Q: The target is endoribonuclease YbeY from Alphaproteobacteria: MSVAIDIIVTAPCWDQQAGLDELTQSTVRECVAQTAAPLAPGCELSVNFTDDATIRELNAQWRGMDKPTNVLSFETPGPLARRMALGDIVIAHETVAREAVEQDKSFEAHLTHLLIHGFLHLIGYDHQTPREAEEMEALERRIAAALGLNDPYEGSEPVAETSSKGKSNGDV

The starting minibinder is: SRLATIFGFHARTARNAGLNSPEIRSLVAESYDRVKDHEENGRGDFEDIHDLLRTLQRQIRKEAPELKASGA

Here is the predicted structure of the unmutated complex.
Amino acid sequence: MSVAIDIIVTAPCWDQQAGLDELTQSTVRECVAQTAAPLAPGCELSVNFTDDATIRELNAQWRGMDKPTNVLSFETPGPLARRMALGDIVIAHETVAREAVEQDKSFEAHLTHLLIHGFLHLIGYDHQTPREAEEMEALERRIAAALGLNDPYEGSEPVAETSSKGKSNGDV
Amino acid sequence: SRLATIFGFHARTARNAGLNSPEIRSLVAESYDRVKDHEENGRGDFEDIHDLLRTLQRQIRKEAPELKASGA
């Protein structure tokens, strides 16, 4: 099973990132393999590599939050088996770079985790409850391990510690 | 540019949700023309085009209220 990926680079800060296409393709391929999601044959998704200014505007228009974030996922409505487009993932370079430094991760490792996270949202995973978060995080760990990455949640408490804040950058 | 990126995203979102009302088609066409002319020829006011893109986004939300964005 393969998913067609439309990779769109819309900010020059990504010009120095070698291997962006290969990283994205291998990450999504592993997500598809590990989730066993009932995807429509020939379905596609887009990944938009952009900057803080652009993702901030999307965040404001779609979530009412006038601030940057690392990743936004826009899930296409409807049952997975009938979606010819899974949706769009949008990633902001500056936020990813800053977070990678703050978390003592390589840029590539942090980016890969955010691609996994974004993909899982496209296929309907969420983390609104502790149970949902545990399921999603376990899958993220499995996919990351298959790609040769360290546990993206290493040193983190399980979902219960984060449940009151809900997770993502201020959209609870 | 930022205008072109926002337009491309809204247009894809509308397409992916299967939206093809006359209102959506008109806003997409006008947005495409205005953004392209601004990018290629420097015509049009940035804020006016930006407001048009917000109008497109609001129309998308009106016709597909189930659409949401998820973050990390």

A: All structures and binding outcomes here are computational predictions, and none has been measured.

Q: The first step is N16Q, in the binder's first helix, where N16 rests against target T76 and A85. Does it leave binding better or worse?

A: Worse, by prediction, so the start remains the incumbent. Glutamine hydrogen-bonds to T76 and still touches A85, but binder A17 loses target P77. The longer side chain may nudge the helix away from that loop.

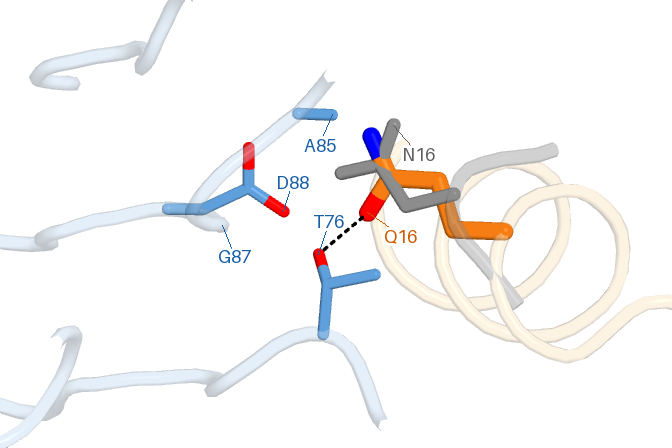
N16Q, with the old side chain gray, the new one orange, and target T76, A85, G87 and D88 blue. Throughout, dashed lines are the polar contacts of just the one model drawn; some don't hold up in repeat predictions, and the text doesn't count them.

Q: A69, in the binder's strand, touches target R63 and F74. Which binds more tightly, A69V or the incumbent?

A: A69V, by a large predicted margin, and it becomes the incumbent. Valine keeps both contacts and reaches target W62, while binder K68 gains a backbone hydrogen bond with target E75. Its branched, strand-favoring side chain probably fills space between the aromatic rings and steadies the strand pairing.

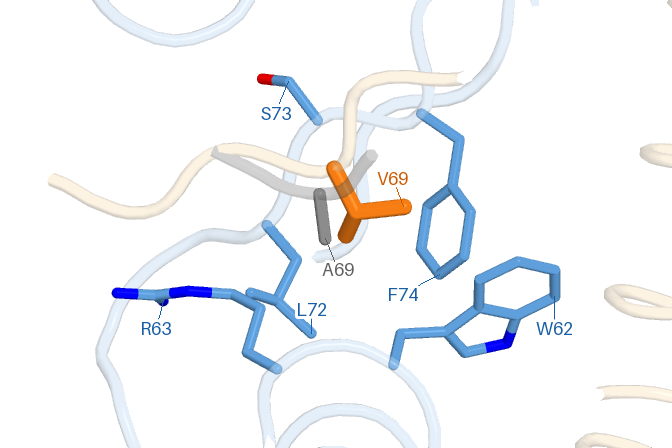
A69V beside target W62, R63 and F74.

Q: Does I6A improve or worsen binding? This first-helix isoleucine lies against target E57 and L58.

A: It greatly worsens predicted binding, so I6 stays. Alanine hardly reaches either residue; binder T5 also loses its packing against target T10, and binder R54 against target Q61. Isoleucine's bulk likely helps seat the surrounding interface.

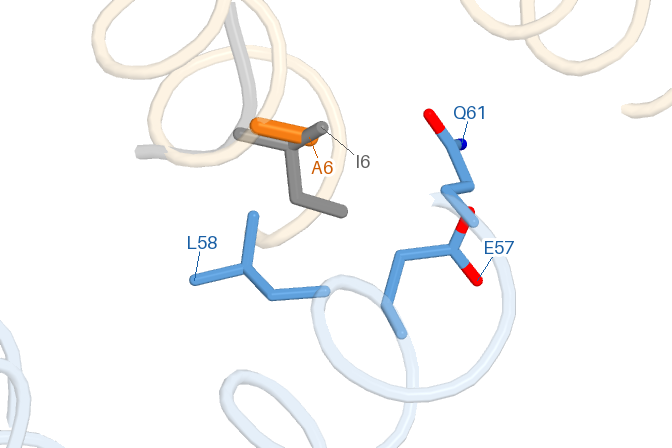
I6A facing target E57, L58 and Q61.

Q: On the same helix, F9 contacts target N48, L58, F74, D88 and V90. Is binding better or worse with F9V?

A: Better, as modelled, and F9V joins A69V in the incumbent. Valine keeps only L58 and F74, but binder T5 gains a hydrogen bond to target T10, and binder R12 now touches target S46 and hydrogen-bonds to N48. Removing the ring may let these neighbors settle closer.

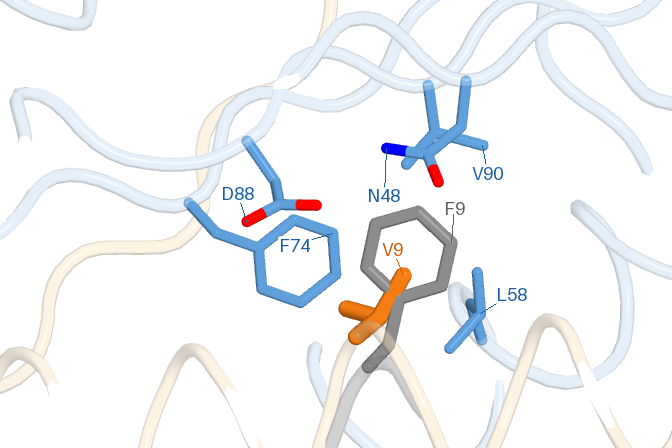
F9V among target N48, L58, F74, D88 and V90.

Q: I60, in the binder's third helix, leans on target W62. Which binds more tightly, I60L or the incumbent?

A: Neither; the predictions look equivalent, and I60 stays. Leucine also meets W62, suggesting that either hydrophobic shape can cover the ring.

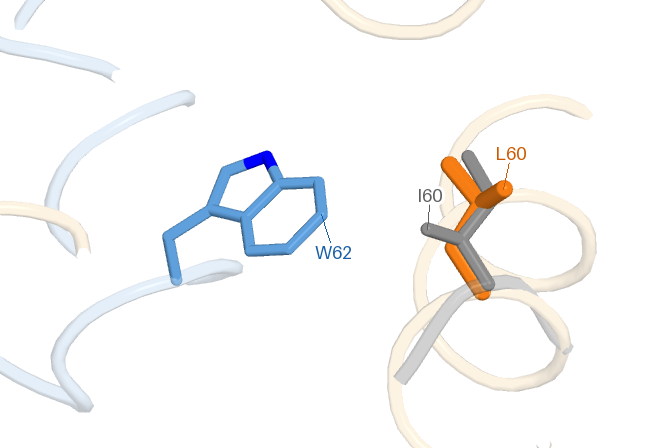
I60L against target W62.

Q: First-helix R15 forms a salt bridge with target E44. Does R15K help or hurt binding?

A: It is predicted to be neutral, so R15 remains. Lysine finds no lasting contact, and binder A72 loses its backbone hydrogen bond to target H127. Both lost links seem to contribute little.

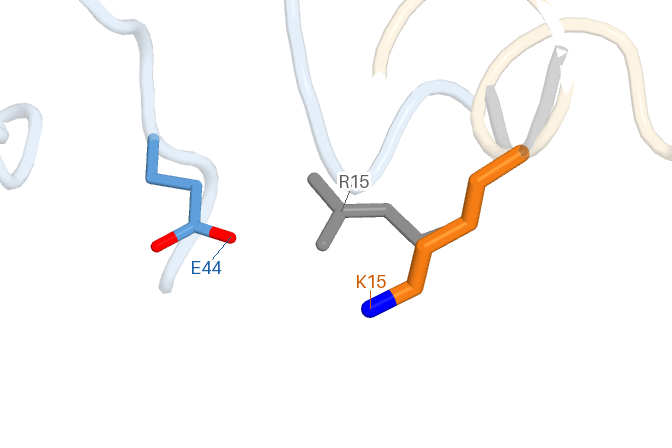
R15K near target E44.

Q: Third-helix R61 lies against target W62 and hydrogen-bonds to its backbone. Does R61K leave binding better or worse?

A: Computed binding is about equal, and the incumbent stands. Lysine only grazes W62, so arginine's contacts appear dispensable, perhaps because other binder residues surround that ring.

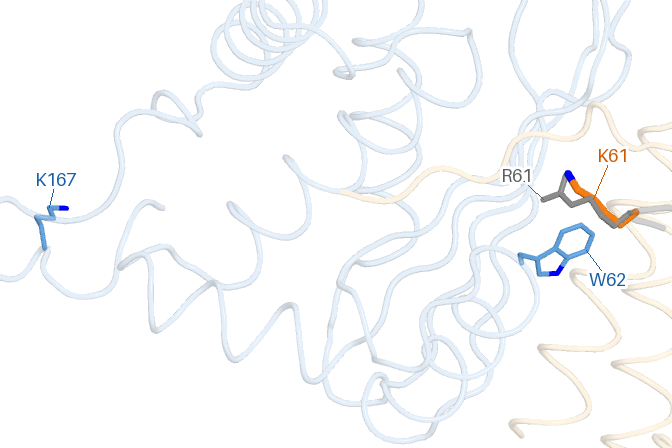
R61K with target W62 and K167.

Q: Binder V9 touches target L58 and F74. Compare V9I with the incumbent: which binds more tightly?

A: They look equivalent in the predictions, so V9 stays. Isoleucine adds target D88 and V90, while binder R12 loses its packing against target S46. Either branched aliphatic residue seems to fit where phenylalanine may be too bulky.

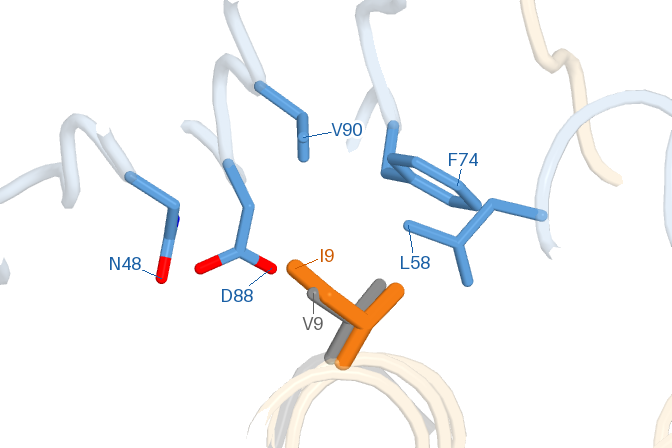
V9I among target L58, F74, D88 and V90.

Q: R15E reverses the binder charge that pairs with target E44. Does this mutation improve or worsen binding?

A: Neither, by prediction, and it is not kept. Glutamate has no stable partner, and binder A72 again loses target H127. The side chain may simply turn away from E44, avoiding repulsion.

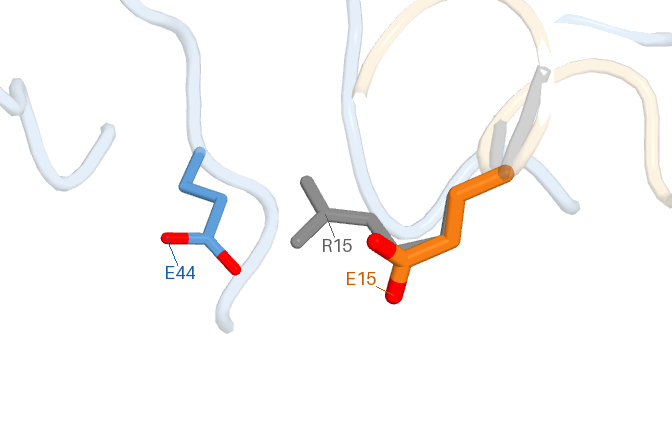
R15E near target E44.

Q: What about A72S, at the binder's tip, where the backbone bonds to target H127? Better or worse?

A: Expected binding is about equal, so A72 remains. Serine trades that bond for one to target N70 and touches target V172, possibly an even exchange.

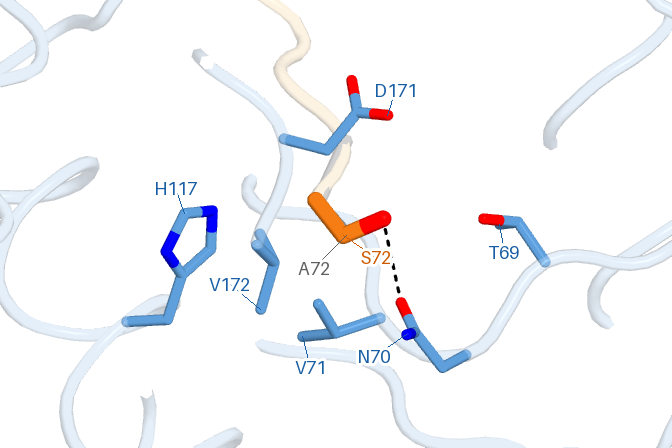
A72S with target N70, H117 and V172.

Q: R2, early in the binder's first helix, rests on target A53 and T54. Which binds more tightly, R2M or the incumbent?

A: Neither has a predicted edge, and R2 stays. Methionine covers the same pair, and binder S1 gains a backbone hydrogen bond with target T10. The contact probably relies on the side chain's nonpolar stretch more than on charge.

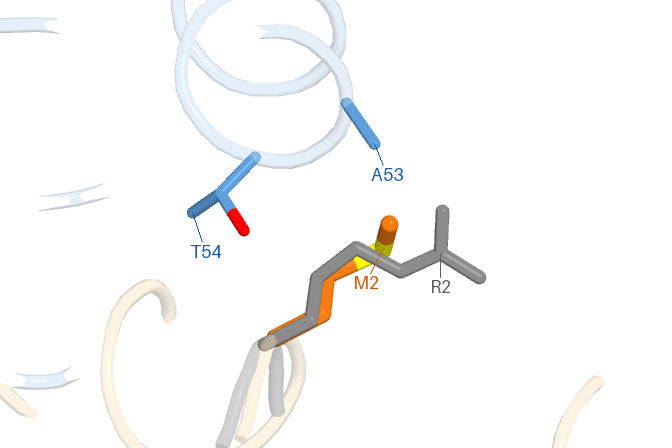
R2M against target A53 and T54.

Q: First-helix H10 hydrogen-bonds to target Q61 and W62, and sits against the latter. Does H10Y improve or worsen binding?

A: It looks neutral in the model, so H10 stays. Tyrosine keeps both W62 interactions and reaches target L58, but drops Q61. Binder S1 gains a backbone bond with target T10, while binder V9, T13 and A72 lose target L58, W62 and H127, respectively. Gains and losses may cancel.

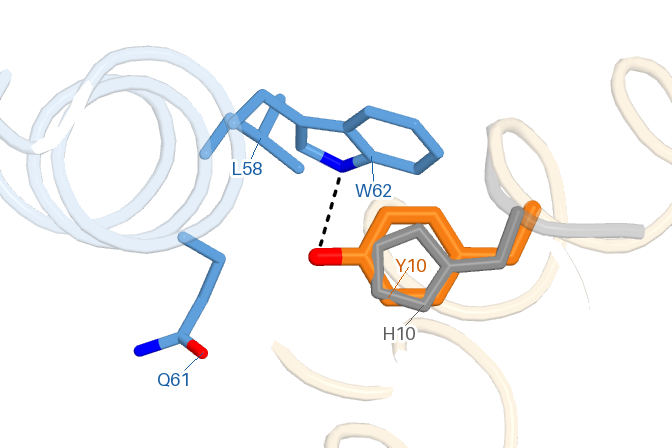
H10Y beside target L58, Q61 and W62.

Q: R61Q replaces the binder arginine that holds target W62 by packing and a bond to its backbone. Is binding better or worse?

A: Predicted binding is about level, and R61 remains. Glutamine touches W62 without the hydrogen bond. As with lysine, that bond seems optional.

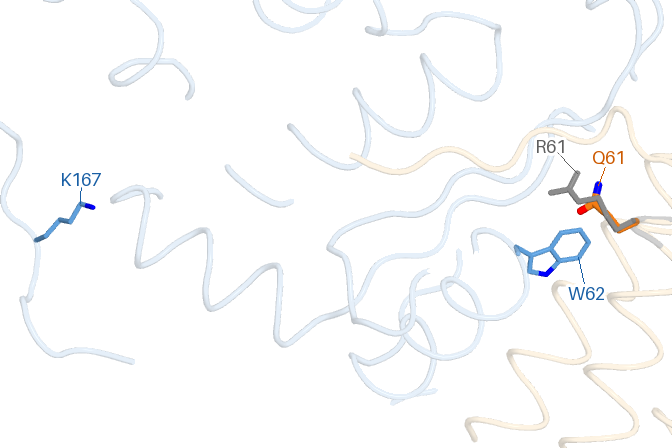
R61Q with target W62 and K167.

Q: In the binder's strand, S70 pairs backbones with target S73 and touches target H121. Which binds more tightly, S70R or the incumbent?

A: They are computed to be equivalent, so S70 stays. Arginine keeps those contacts, forms salt bridges with target E75 and D126, lies against D126 and bonds to the H121 backbone. The contacts do not explain the lack of gain, though immobilizing and dehydrating arginine could offset them.

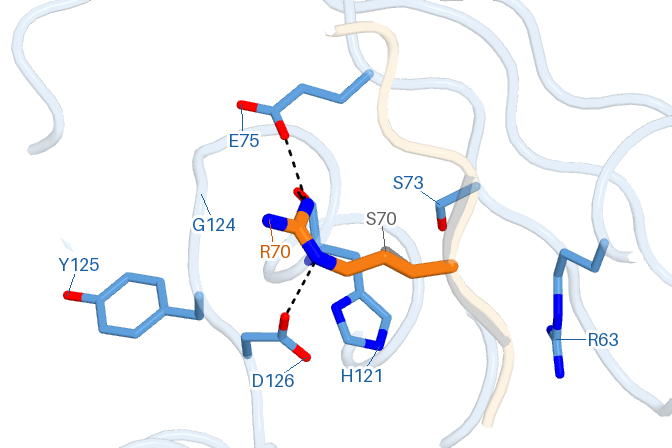
S70R among target S73, E75, H121 and D126.

Q: Does A72V help or hurt, given the terminal alanine's backbone bond to target H127?

A: The prediction is neutral, and the incumbent holds. Valine rests on target N70 instead, and binder G71 loses its backbone bond to target H117. The tail may have several comparable resting places.

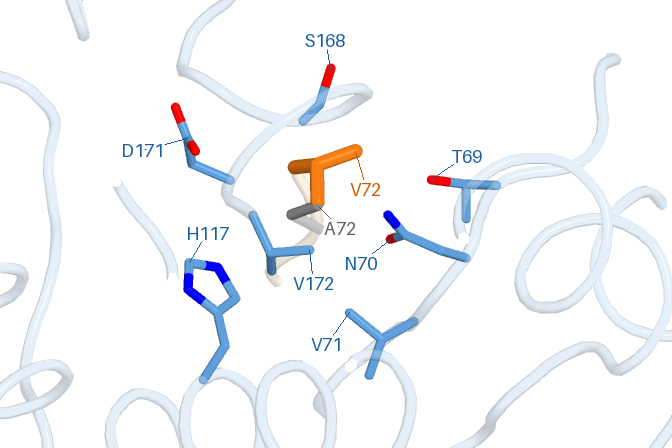
A72V near target N70, V71 and H117.

Q: Third-helix H50 touches and hydrogen-bonds to target E57. Does H50K leave binding better or worse?

A: Neither, as modelled, so H50 remains. Lysine stays against E57 and forms a salt bridge. Binder R54 already pairs with that glutamate, which may limit the value of another positive charge.

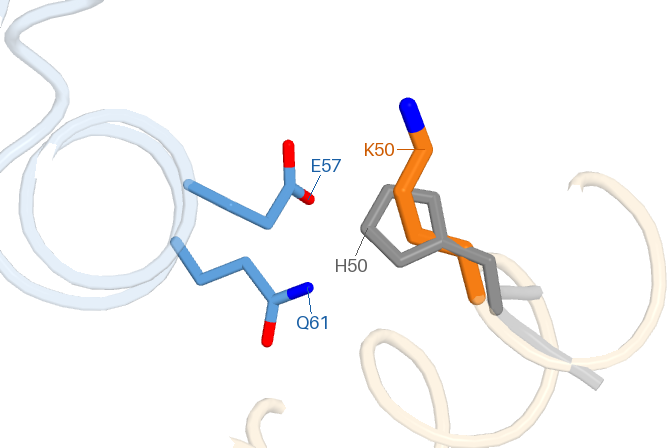
H50K facing target E57 and Q61.

Q: On the same helix, Q57 contacts target Q61 and W62 and bonds to the Q61 backbone. Which binds more tightly, Q57M or the incumbent?

A: Their predicted binding is similar, and Q57 stays. Methionine keeps the packing without the hydrogen bond, and binder A72 loses target H127. Covering this surface probably matters more than bonding to it.

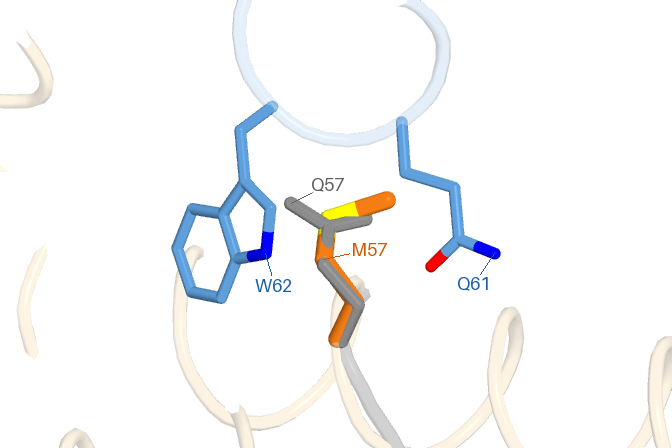
Q57M against target Q61 and W62.

Q: Does A72T, replacing the binder alanine whose backbone bonds to target H127, improve or worsen binding?

A: It is expected to be neutral and is not kept. Threonine only brushes target T69, N70, V71, H117 and H127, and binder G71 loses its bond to H117. This again suggests a tolerant tip.

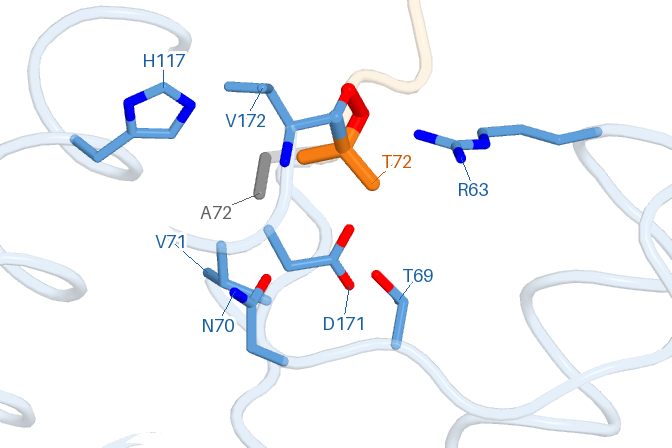
A72T near target T69, N70, V71 and H117.

Q: Which design stands best after these steps?

A: The one carrying A69V and F9V, which has a confidently modelled interface and is predicted to bind far better than the start: SRLATIFGVHARTARNAGLNSPEIRSLVAESYDRVKDHEENGRGDFEDIHDLLRTLQRQIRKEAPELKVSGA

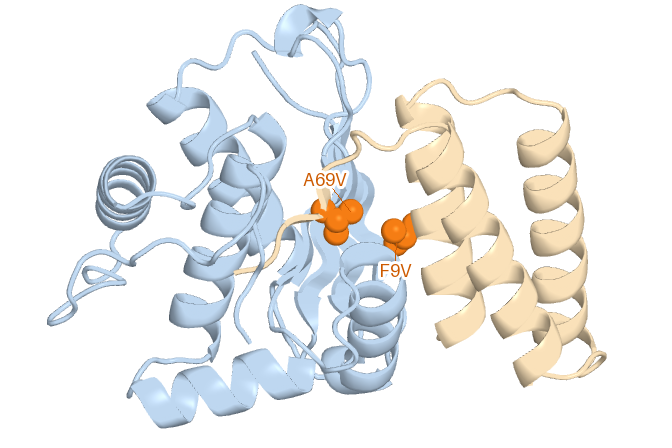
The whole final complex, with the target pale blue, the binder pale orange, and binder V9 and V69 as orange spheres.

Q: What does this target want from a binder?

A: The predictions favor well-sized hydrophobic side chains against target L58, W62 and F74. In the binder, that means isoleucine at 6, valine or isoleucine at 9, and valine at 69, flanked by backbone pairing with target S73 and E75. They disfavor alanine at 6 or 69, phenylalanine at 9, and lengthening N16 to glutamine.

Binder T5 and R12 add polar links, including a salt bridge from R12 to target D88, though no mutation tests them directly. Binder positions 2, 10, 15, 50, 57, 60, 61, 70 and 72 tolerate the substitutions tried, and extra salt bridges at 50 or 70 bring no clear predicted gain. What the predictions favor most is filling the hydrophobic contacts without crowding them.